# Reshaping a minibinder against a FrmR-family regulator

An aspartate stands out near the start of the target's last helix, a negative charge at the edge of a long, mostly hydrophobic surface. The target is a FrmR-family DNA-binding transcriptional regulator from Actinomycetes, and its partner here is an 84-residue helical minibinder. All structures and effects described below come from computation, not experiment.

Target sequence: MTEQPTTTDHADEHTTGHGYISAKDDYLKRLRRIEGQARGLQRMVEDEKYCIDILTQVSAMTKALQAVALGLLEDHISHCVVDAAVAGGTEADAKIKEATDAIARLVRS

Starting binder: QEDAKESKKKRRKLKKKEIKLVDALLNAPDVGAGDEDGLDADVELLEKIAAVIGLTDDEKIRKKLFKKYVKVLMKTIRKLQAAQ

Predicted starting complex, target first:
Amino acid sequence: MTEQPTTTDHADEHTTGHGYISAKDDYLKRLRRIEGQARGLQRMVEDEKYCIDILTQVSAMTKALQAVALGLLEDHISHCVVDAAVAGGTEADAKIKEATDAIARLVRS
Amino acid sequence: QEDAKESKKKRRKLKKKEIKLVDALLNAPDVGAGDEDGLDADVELLEKIAAVIGLTDDEKIRKKLFKKYVKVLMKTIRKLQAAQ
Repeated sequence: MTEQPTTTDHADEHTTGHGYISAKDDYLKRLRRIEGQARGLQRMVEDEKYCIDILTQVSAMTKALQAVALGLLEDHISHCVVDAAVAGGTEADAKIKEATDAIARLVRS
Repeated sequence: QEDAKESKKKRRKLKKKEIKLVDALLNAPDVGAGDEDGLDADVELLEKIAAVIGLTDDEKIRKKLFKKYVKVLMKTIRKLQAAQ
């Protein structure tokens, strides 16, 4: 059993061209924490904990997932817009409009 | 939506008024103050920058506006995250 895998992969500076790669490790760490929250929630249900306490835990988990979703959106929009600017032309304009419309929907919903 | 035909027209040289707008956009704060009211103003700034990016044929202006656009966009997203 090699037992080496996950901790050493991220020391190799694989961020040279794309910031989302280093952010990937942060997202995975946050998602693993959320996975633990889900297991804790399973135990609360099995132990027949008071439902309001269960709902509080659900709310905490929901907020954690929302934070991951917004971070992913930020990375996607930023990279999509940067890549489009390098490419130039009407593709760049379309990507910028797409990002602008997406954030407008989030703010104005 | 079908106005996309007319928006397919090539970019053009900016008029004097539009060059003054570029200066205003570049000097605007990256994000507005406040919580929810400031977010709508941030989106309006993004919309104005994007419109001029799509209008101008001056690549130097496009580059400056693009850098500003990315800064405003990222700060707007972070502000939205903090409001959650």

That aspartate is target Asp93, which initially pairs with binder Arg11 and Arg62. Most other contacts come from the binder's third and fourth helices. Each variant applies its substitutions to the running best binder and is compared with it.

Variant 1. Arg11Lys with Tyr69Trp has a predicted gain of affinity. On the binder's first helix, Lys11 keeps the salt bridge to target Asp93 but loses a backbone hydrogen bond to target Gly89. On the fourth, Trp69 gives up tyrosine's backbone hydrogen bonds, still bonds to target Thr100, and extends its packing from target Ile96 to Val81 and Ala99. The broader ring probably covers this hydrophobic patch better, though the two effects are not separated. Both substitutions carry forward.

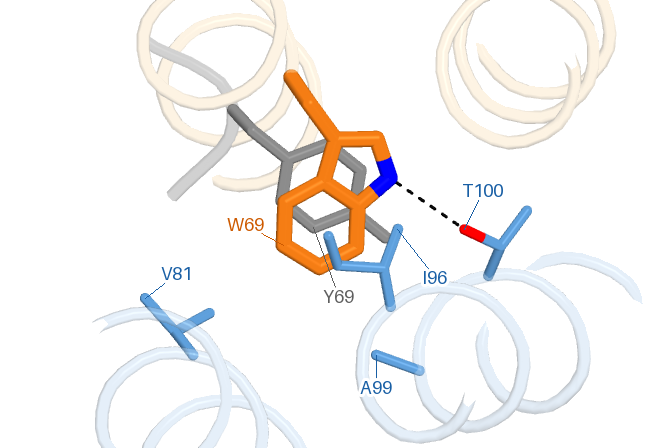
Tyr69Trp, with the old side chain in gray, the new one in orange, and target Val81, Ile96, Ala99 and Thr100 in blue. The close-ups each come from a single predicted structure, whose polar contacts are dashed; the discussion ignores those that don't recur across predictions.

Variant 2. When it comes to Ile53Phe, Thr76Ile and Ile77Val, predicted binding stays about where it was. Phe53 reaches beyond target Ile96 to Ala92 and Asp93, while binder positions 76 and 77 keep their respective partners, target Ile103 and Glu74. The added contact brings no net benefit, so the running best stands.

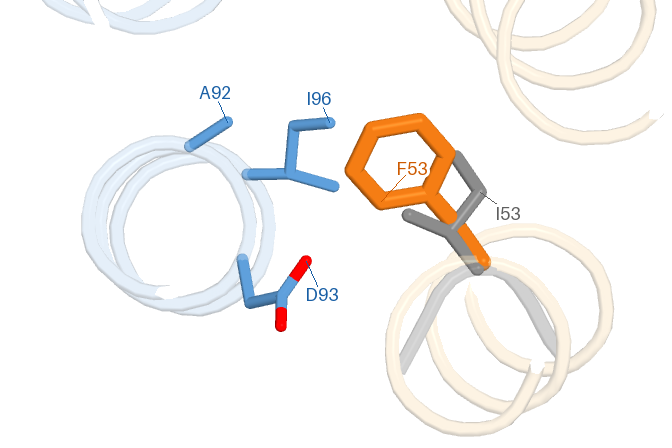
Ile53Phe beside target Ala92, Asp93 and Ile96.

Variant 3. The binder bearing Lys11Thr and Val43Tyr is predicted to stick far worse than the running best, and it cannot be placed reliably on the target. Threonine lacks the charge that paired with target Asp93, and tyrosine may be too bulky where the third helix's Val43 met target Ala104 and Val107.

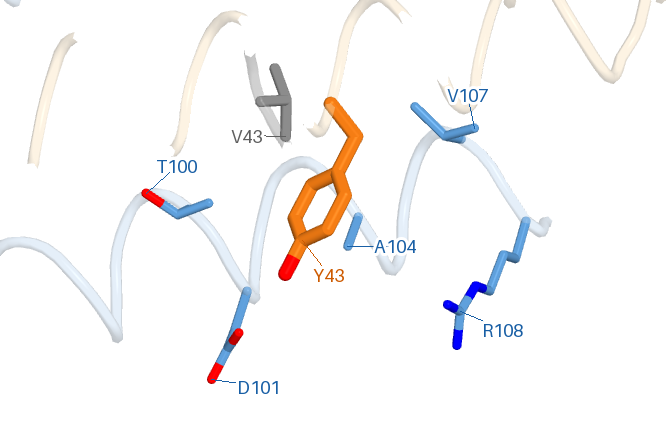
Val43Tyr near target Ala104, Val107 and Arg108.

Variant 4. With Leu46Phe and Phe66Glu, affinity is estimated to be far lower than that of the running best. Phe46 settles against target Thr100 and Ile103, which leucine only grazed. Glu66, however, retains just Ile96 from a target patch that also included Val81, Ala84 and Ala85. Putting a charge on that nonpolar surface is the likelier cost.

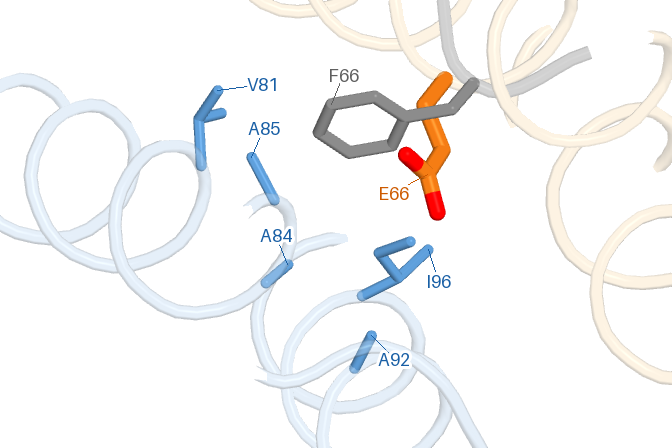
Phe66Glu with target Val81, Ala84, Ala85 and Ile96.

Variant 5. The computed binding call for Glu47Lys and Gln84Leu is essentially no change. Lys47 stays against target Thr100 but loses the salt bridge to target Arg108, while Leu84, at the binder's tip, touches target Gln66 as well as Ala67. Either these peripheral contacts matter little or their effects cancel.

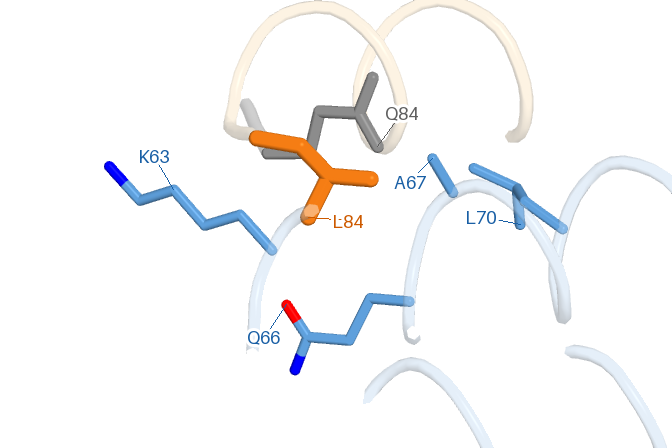
Gln84Leu near target Lys63, Gln66, Ala67 and Leu70.

Variant 6. Asp40Gln and Ile77Glu make no real difference to predicted complex formation. Gln40 forms a hydrogen bond with target Arg108, which aspartate only brushed in the running best. Binder Glu77 replaces packing against target Glu74 with a nearby like charge, which may offset the new bond.

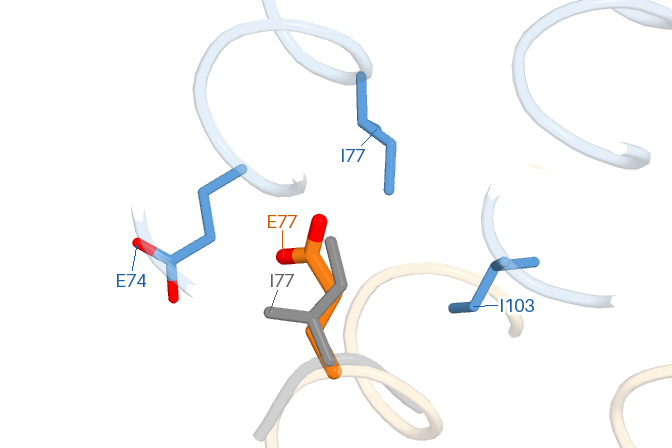
Binder Ile77Glu facing target Glu74, Ile77 and Ile103.

Variant 7. For Trp69His, Gln81Trp and Gln84Ser, the predicted outcome is a loss of affinity. His69 holds the hydrogen bond to target Thr100 but no longer reaches target Val81 or Ala99. Trp81 leaves target Leu70 and Glu74 for Gln66 and Ala69, and Ser84 lets go of target Ala67. The smaller ring at binder position 69 is one plausible cause among several.

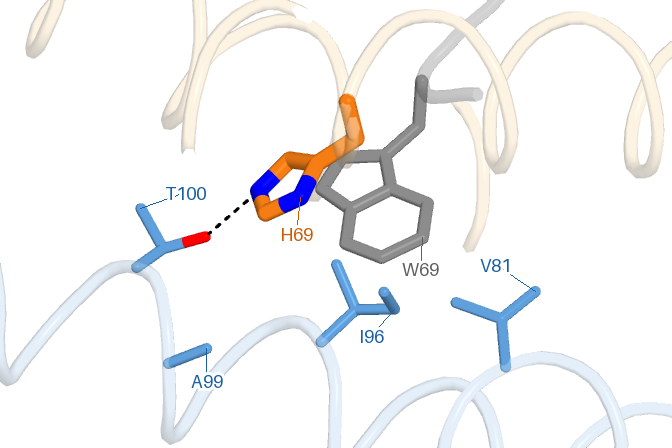
Trp69His among target Val81, Ile96, Ala99 and Thr100.

Variant 8. With Ala50Asp and Arg62Leu, modelled binding gets worse. Asp50 presses against target Ile96 and Lys97, where alanine made little contact, and Leu62 cannot replace arginine's salt bridge to target Asp93. Both the missing ion pair and a carboxylate beside hydrophobic Ile96 could contribute.

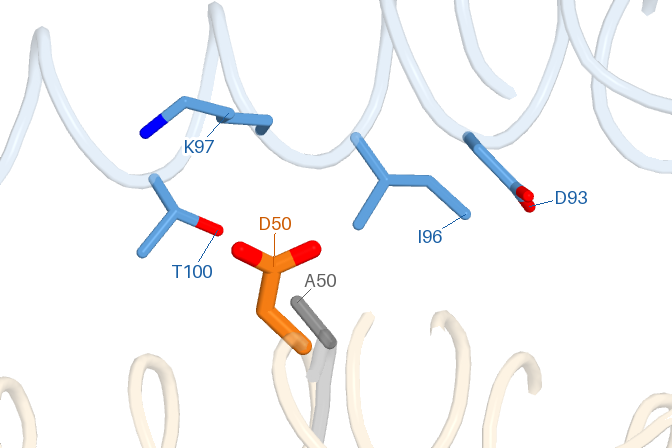
Ala50Asp next to target Asp93, Ile96, Lys97 and Thr100.

Variant 9. The binder bearing Lys11His, Val43Trp and Phe66Val is expected to hold the target far less well, and no dependable bound arrangement emerges. Histidine is a poor stand-in for lysine's charge at target Asp93, tryptophan may crowd target Ala104, and valine probably cannot span phenylalanine's patch.

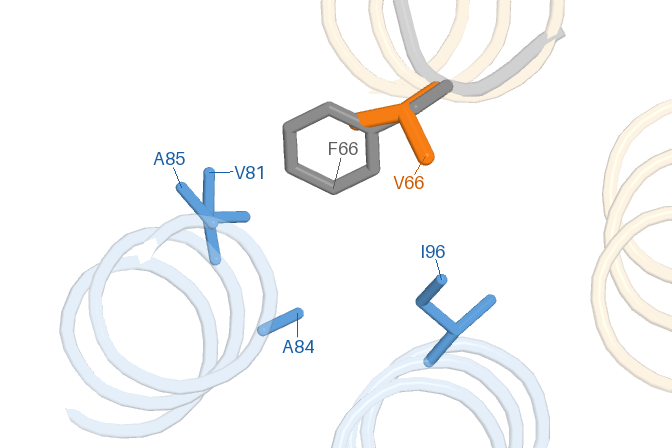
Phe66Val laid onto the earlier design's pose, with target Val81, Ala84, Ala85 and Ile96.

Variant 10. Affinity with Val43Ile and Gly54Lys is estimated to be close to that of the running best. Ile43 keeps target Ala104 and Val107 and adds Ile103 and Arg108, while Lys54 rests against target Asp93. Binder position 43 apparently has room for an extra methyl group here, but neither substitution is kept.

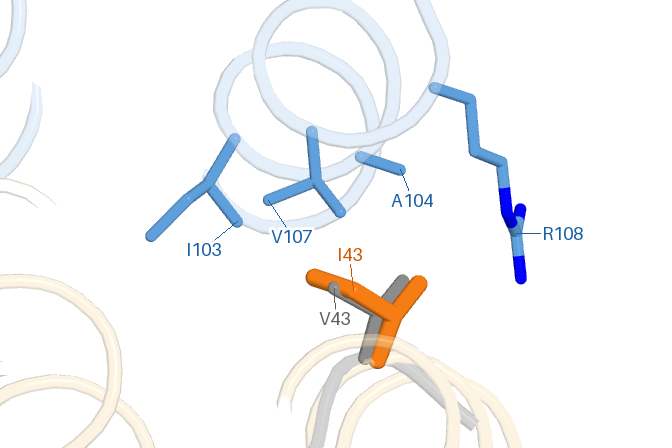
Val43Ile against target Ile103, Ala104, Val107 and Arg108.

Variant 11. The computed call for Lys11Arg, Val43Ile and Trp69Phe is a large loss of binding. Arg11 still pairs with target Asp93 but leaves Gly89, and Ile43 adds target Ile103. Phe69 loses contact with target Val81 and, lacking a hydrogen bond donor, the bond to target Thr100. Since variant 10 tolerates Ile43, suspicion falls mainly on the other two substitutions.

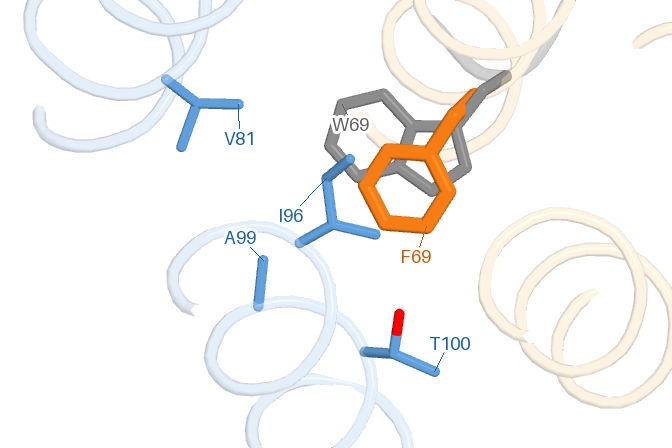
Trp69Phe with target Val81, Ile96, Ala99 and Thr100.

Variant 12. Val43Trp, Ile53Phe and Arg62Gln bring a large predicted loss in complex formation, leaving no trustworthy model of the pair. Variant 2 tolerates Phe53, so the likelier causes are bulk against target Ala104 and Val107 and removal of the arginine that paired with target Asp93.

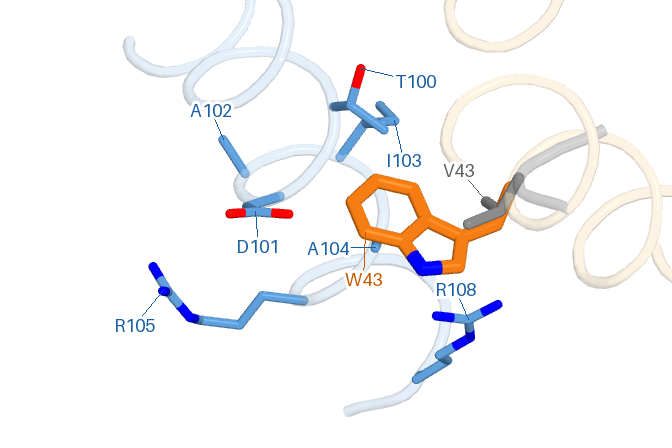
Val43Trp laid onto the earlier design's pose, near target Thr100, Ile103, Ala104 and Arg108.

Variant 13. For Glu44Asp, Arg62Met and Leu73Lys, the predicted outcome is a large loss of affinity, with the binder's placement uncertain. Binder Glu44 only skimmed target Arg108, so shortening it probably matters least. Met62 has no charge for target Asp93, and Lys73 would bury one where leucine lay against target Ile77 and Ile103.

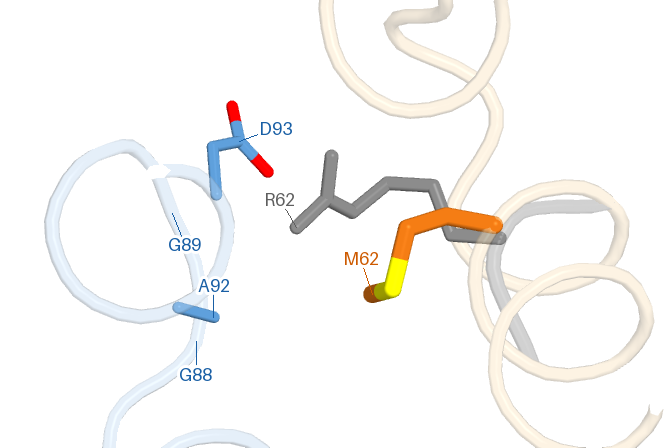
Arg62Met laid onto the earlier design's pose, with target Gly88, Gly89, Ala92 and Asp93.

Variant 14. When it comes to Lys11Arg, Leu55Ala and Trp69Phe, predicted binding gets worse. Arg11 makes no lasting contact this time, and Phe69 keeps only target Ile96. Binder position 55 has no stable target partner before or after. Reduced packing may again be responsible, though the contacts do not explain why the loss is smaller than in variant 11.

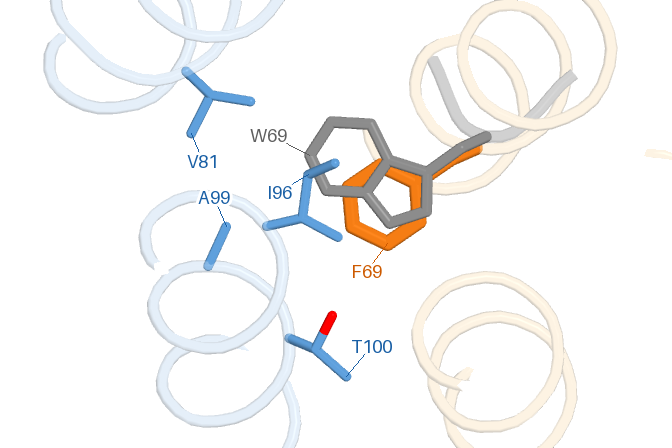
Trp69Phe beside target Val81, Ile96, Ala99 and Thr100.

Variant 15. The binder bearing Thr76Ile and Leu80Met is predicted to stick about as well as the running best. Ile76 still meets target Ile103, and Met80 covers target Leu70, Ile103, Leu106 and Val107 just as leucine did. This stretch seems to accept nonpolar side chains of similar size.

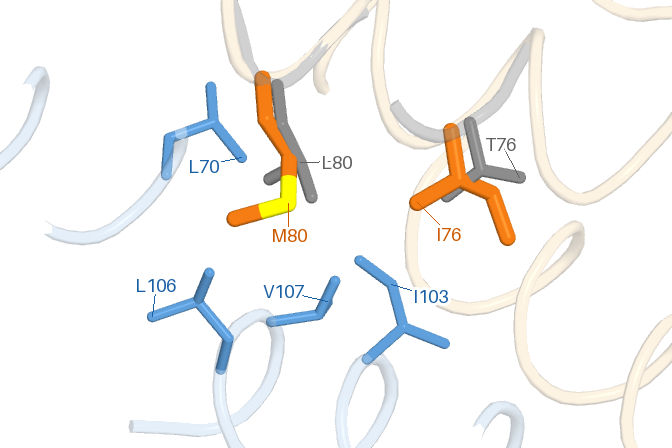
Leu80Met and Thr76Ile with target Leu70, Ile103, Leu106 and Val107.

Variant 16. With Lys11Arg, Val31Gly and Trp69Tyr, affinity is estimated to be lower than that of the running best. This undoes variant 1 and alters a binder loop residue that has no regular target contact. The original backbone hydrogen bonds return, but position 69 loses target Val81 and Ala99. That suggests the packing is worth more than those bonds, although glycine could also loosen the loop.

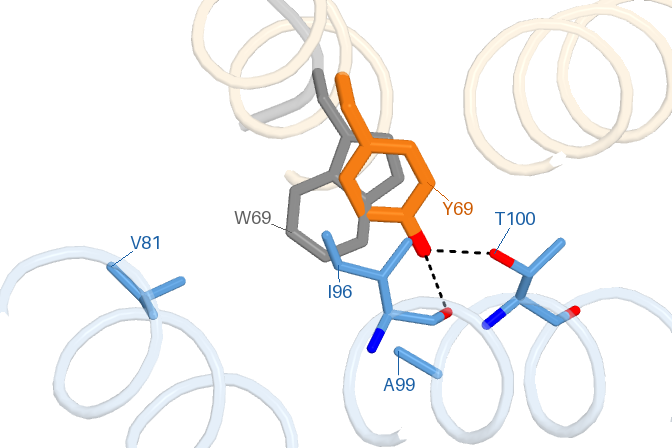
Trp69Tyr among target Val81, Ile96, Ala99 and Thr100.

Variant 17. The computed binding call for Ile19Gln, Val70Tyr and Leu73Ile is a large gain. Where binder Val70 hardly reached target Val81, Tyr70 lies against target Ile77 and Val82. Binder Ile73 keeps target Ile77 and Ile103 and adds Ala99. Nearby, binder Phe66 trades target Ala84 for Val82, and binder Trp69 picks up target Ile77. Position 19, on the second helix, makes no persistent contact either way. A more continuous hydrophobic face is the likely explanation, though no substitution is isolated. All three carry forward.

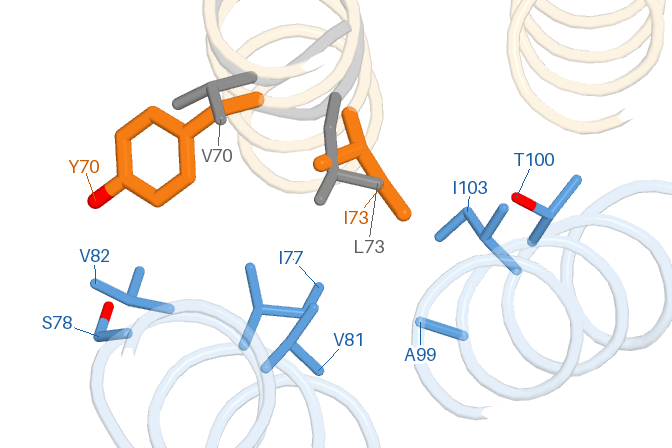
Binder Leu73Ile and Val70Tyr with target Ile77, Val81, Val82, Ala99 and Ile103.

Variant 18. Phe66Ile and Ile73His bring a predicted loss in complex formation. Ile66 keeps target Ile96 but loses Val82 and Ala85, and binder Tyr70 shifts from target Val82 to Val81. His73 retains isoleucine's partners, target Ile77, Ala99 and Ile103, but its polar ring may suit them less well. Either substitution could be responsible.

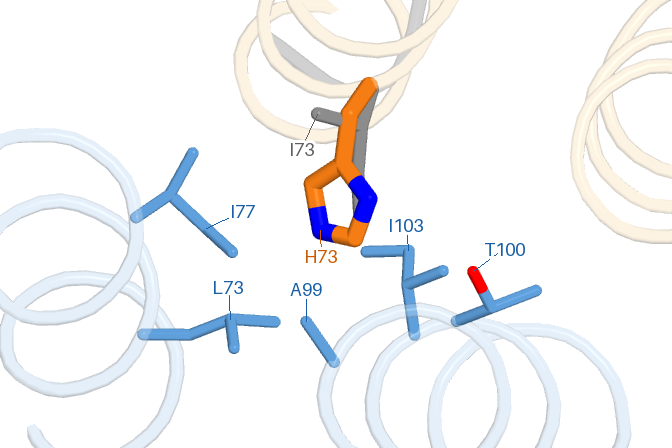
Binder Ile73His near target Leu73, Ile77, Ala99 and Ile103.

The overall best is variant 17, which carries Arg11Lys, Ile19Gln, Tyr69Trp, Val70Tyr and Leu73Ile. Its interface is modelled with confidence, and it is predicted to bind far better than the starting design.

Final binder: QEDAKESKKKKRKLKKKEQKLVDALLNAPDVGAGDEDGLDADVELLEKIAAVIGLTDDEKIRKKLFKKWYKVIMKTIRKLQAAQ

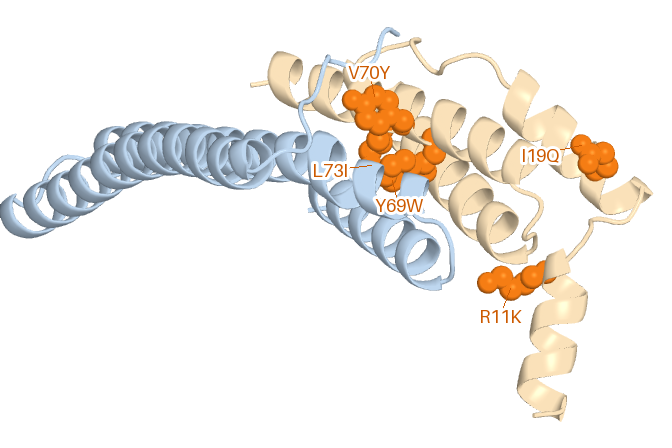
The final complex, with the target in pale blue, the binder in pale orange, and side chains that differ from the start as orange spheres.

The predictions favor a binder whose fourth helix covers the hydrophobic surface formed by target Ile77, Val81, Val82, Ile96, Ala99 and Ile103. The preferred set is phenylalanine at binder position 66, tryptophan at 69, tyrosine at 70 and an aliphatic residue such as isoleucine at 73. The tryptophan combines broad packing with a hydrogen bond to target Thr100. Around this core, the predictions favor positive charges at binder positions 11 and 62 for target Asp93, and a compact side chain such as valine at 43 for target Ala104 and Val107.

They disfavor large aromatics at binder position 43, charged or polar residues at 66 and 73, smaller side chains at 66 and 69, and neutral replacements at 11 and 62. Extra contacts at the edges bring little predicted benefit. Because every variant combines substitutions, these preferences are inferences, best supported where the same pattern recurs.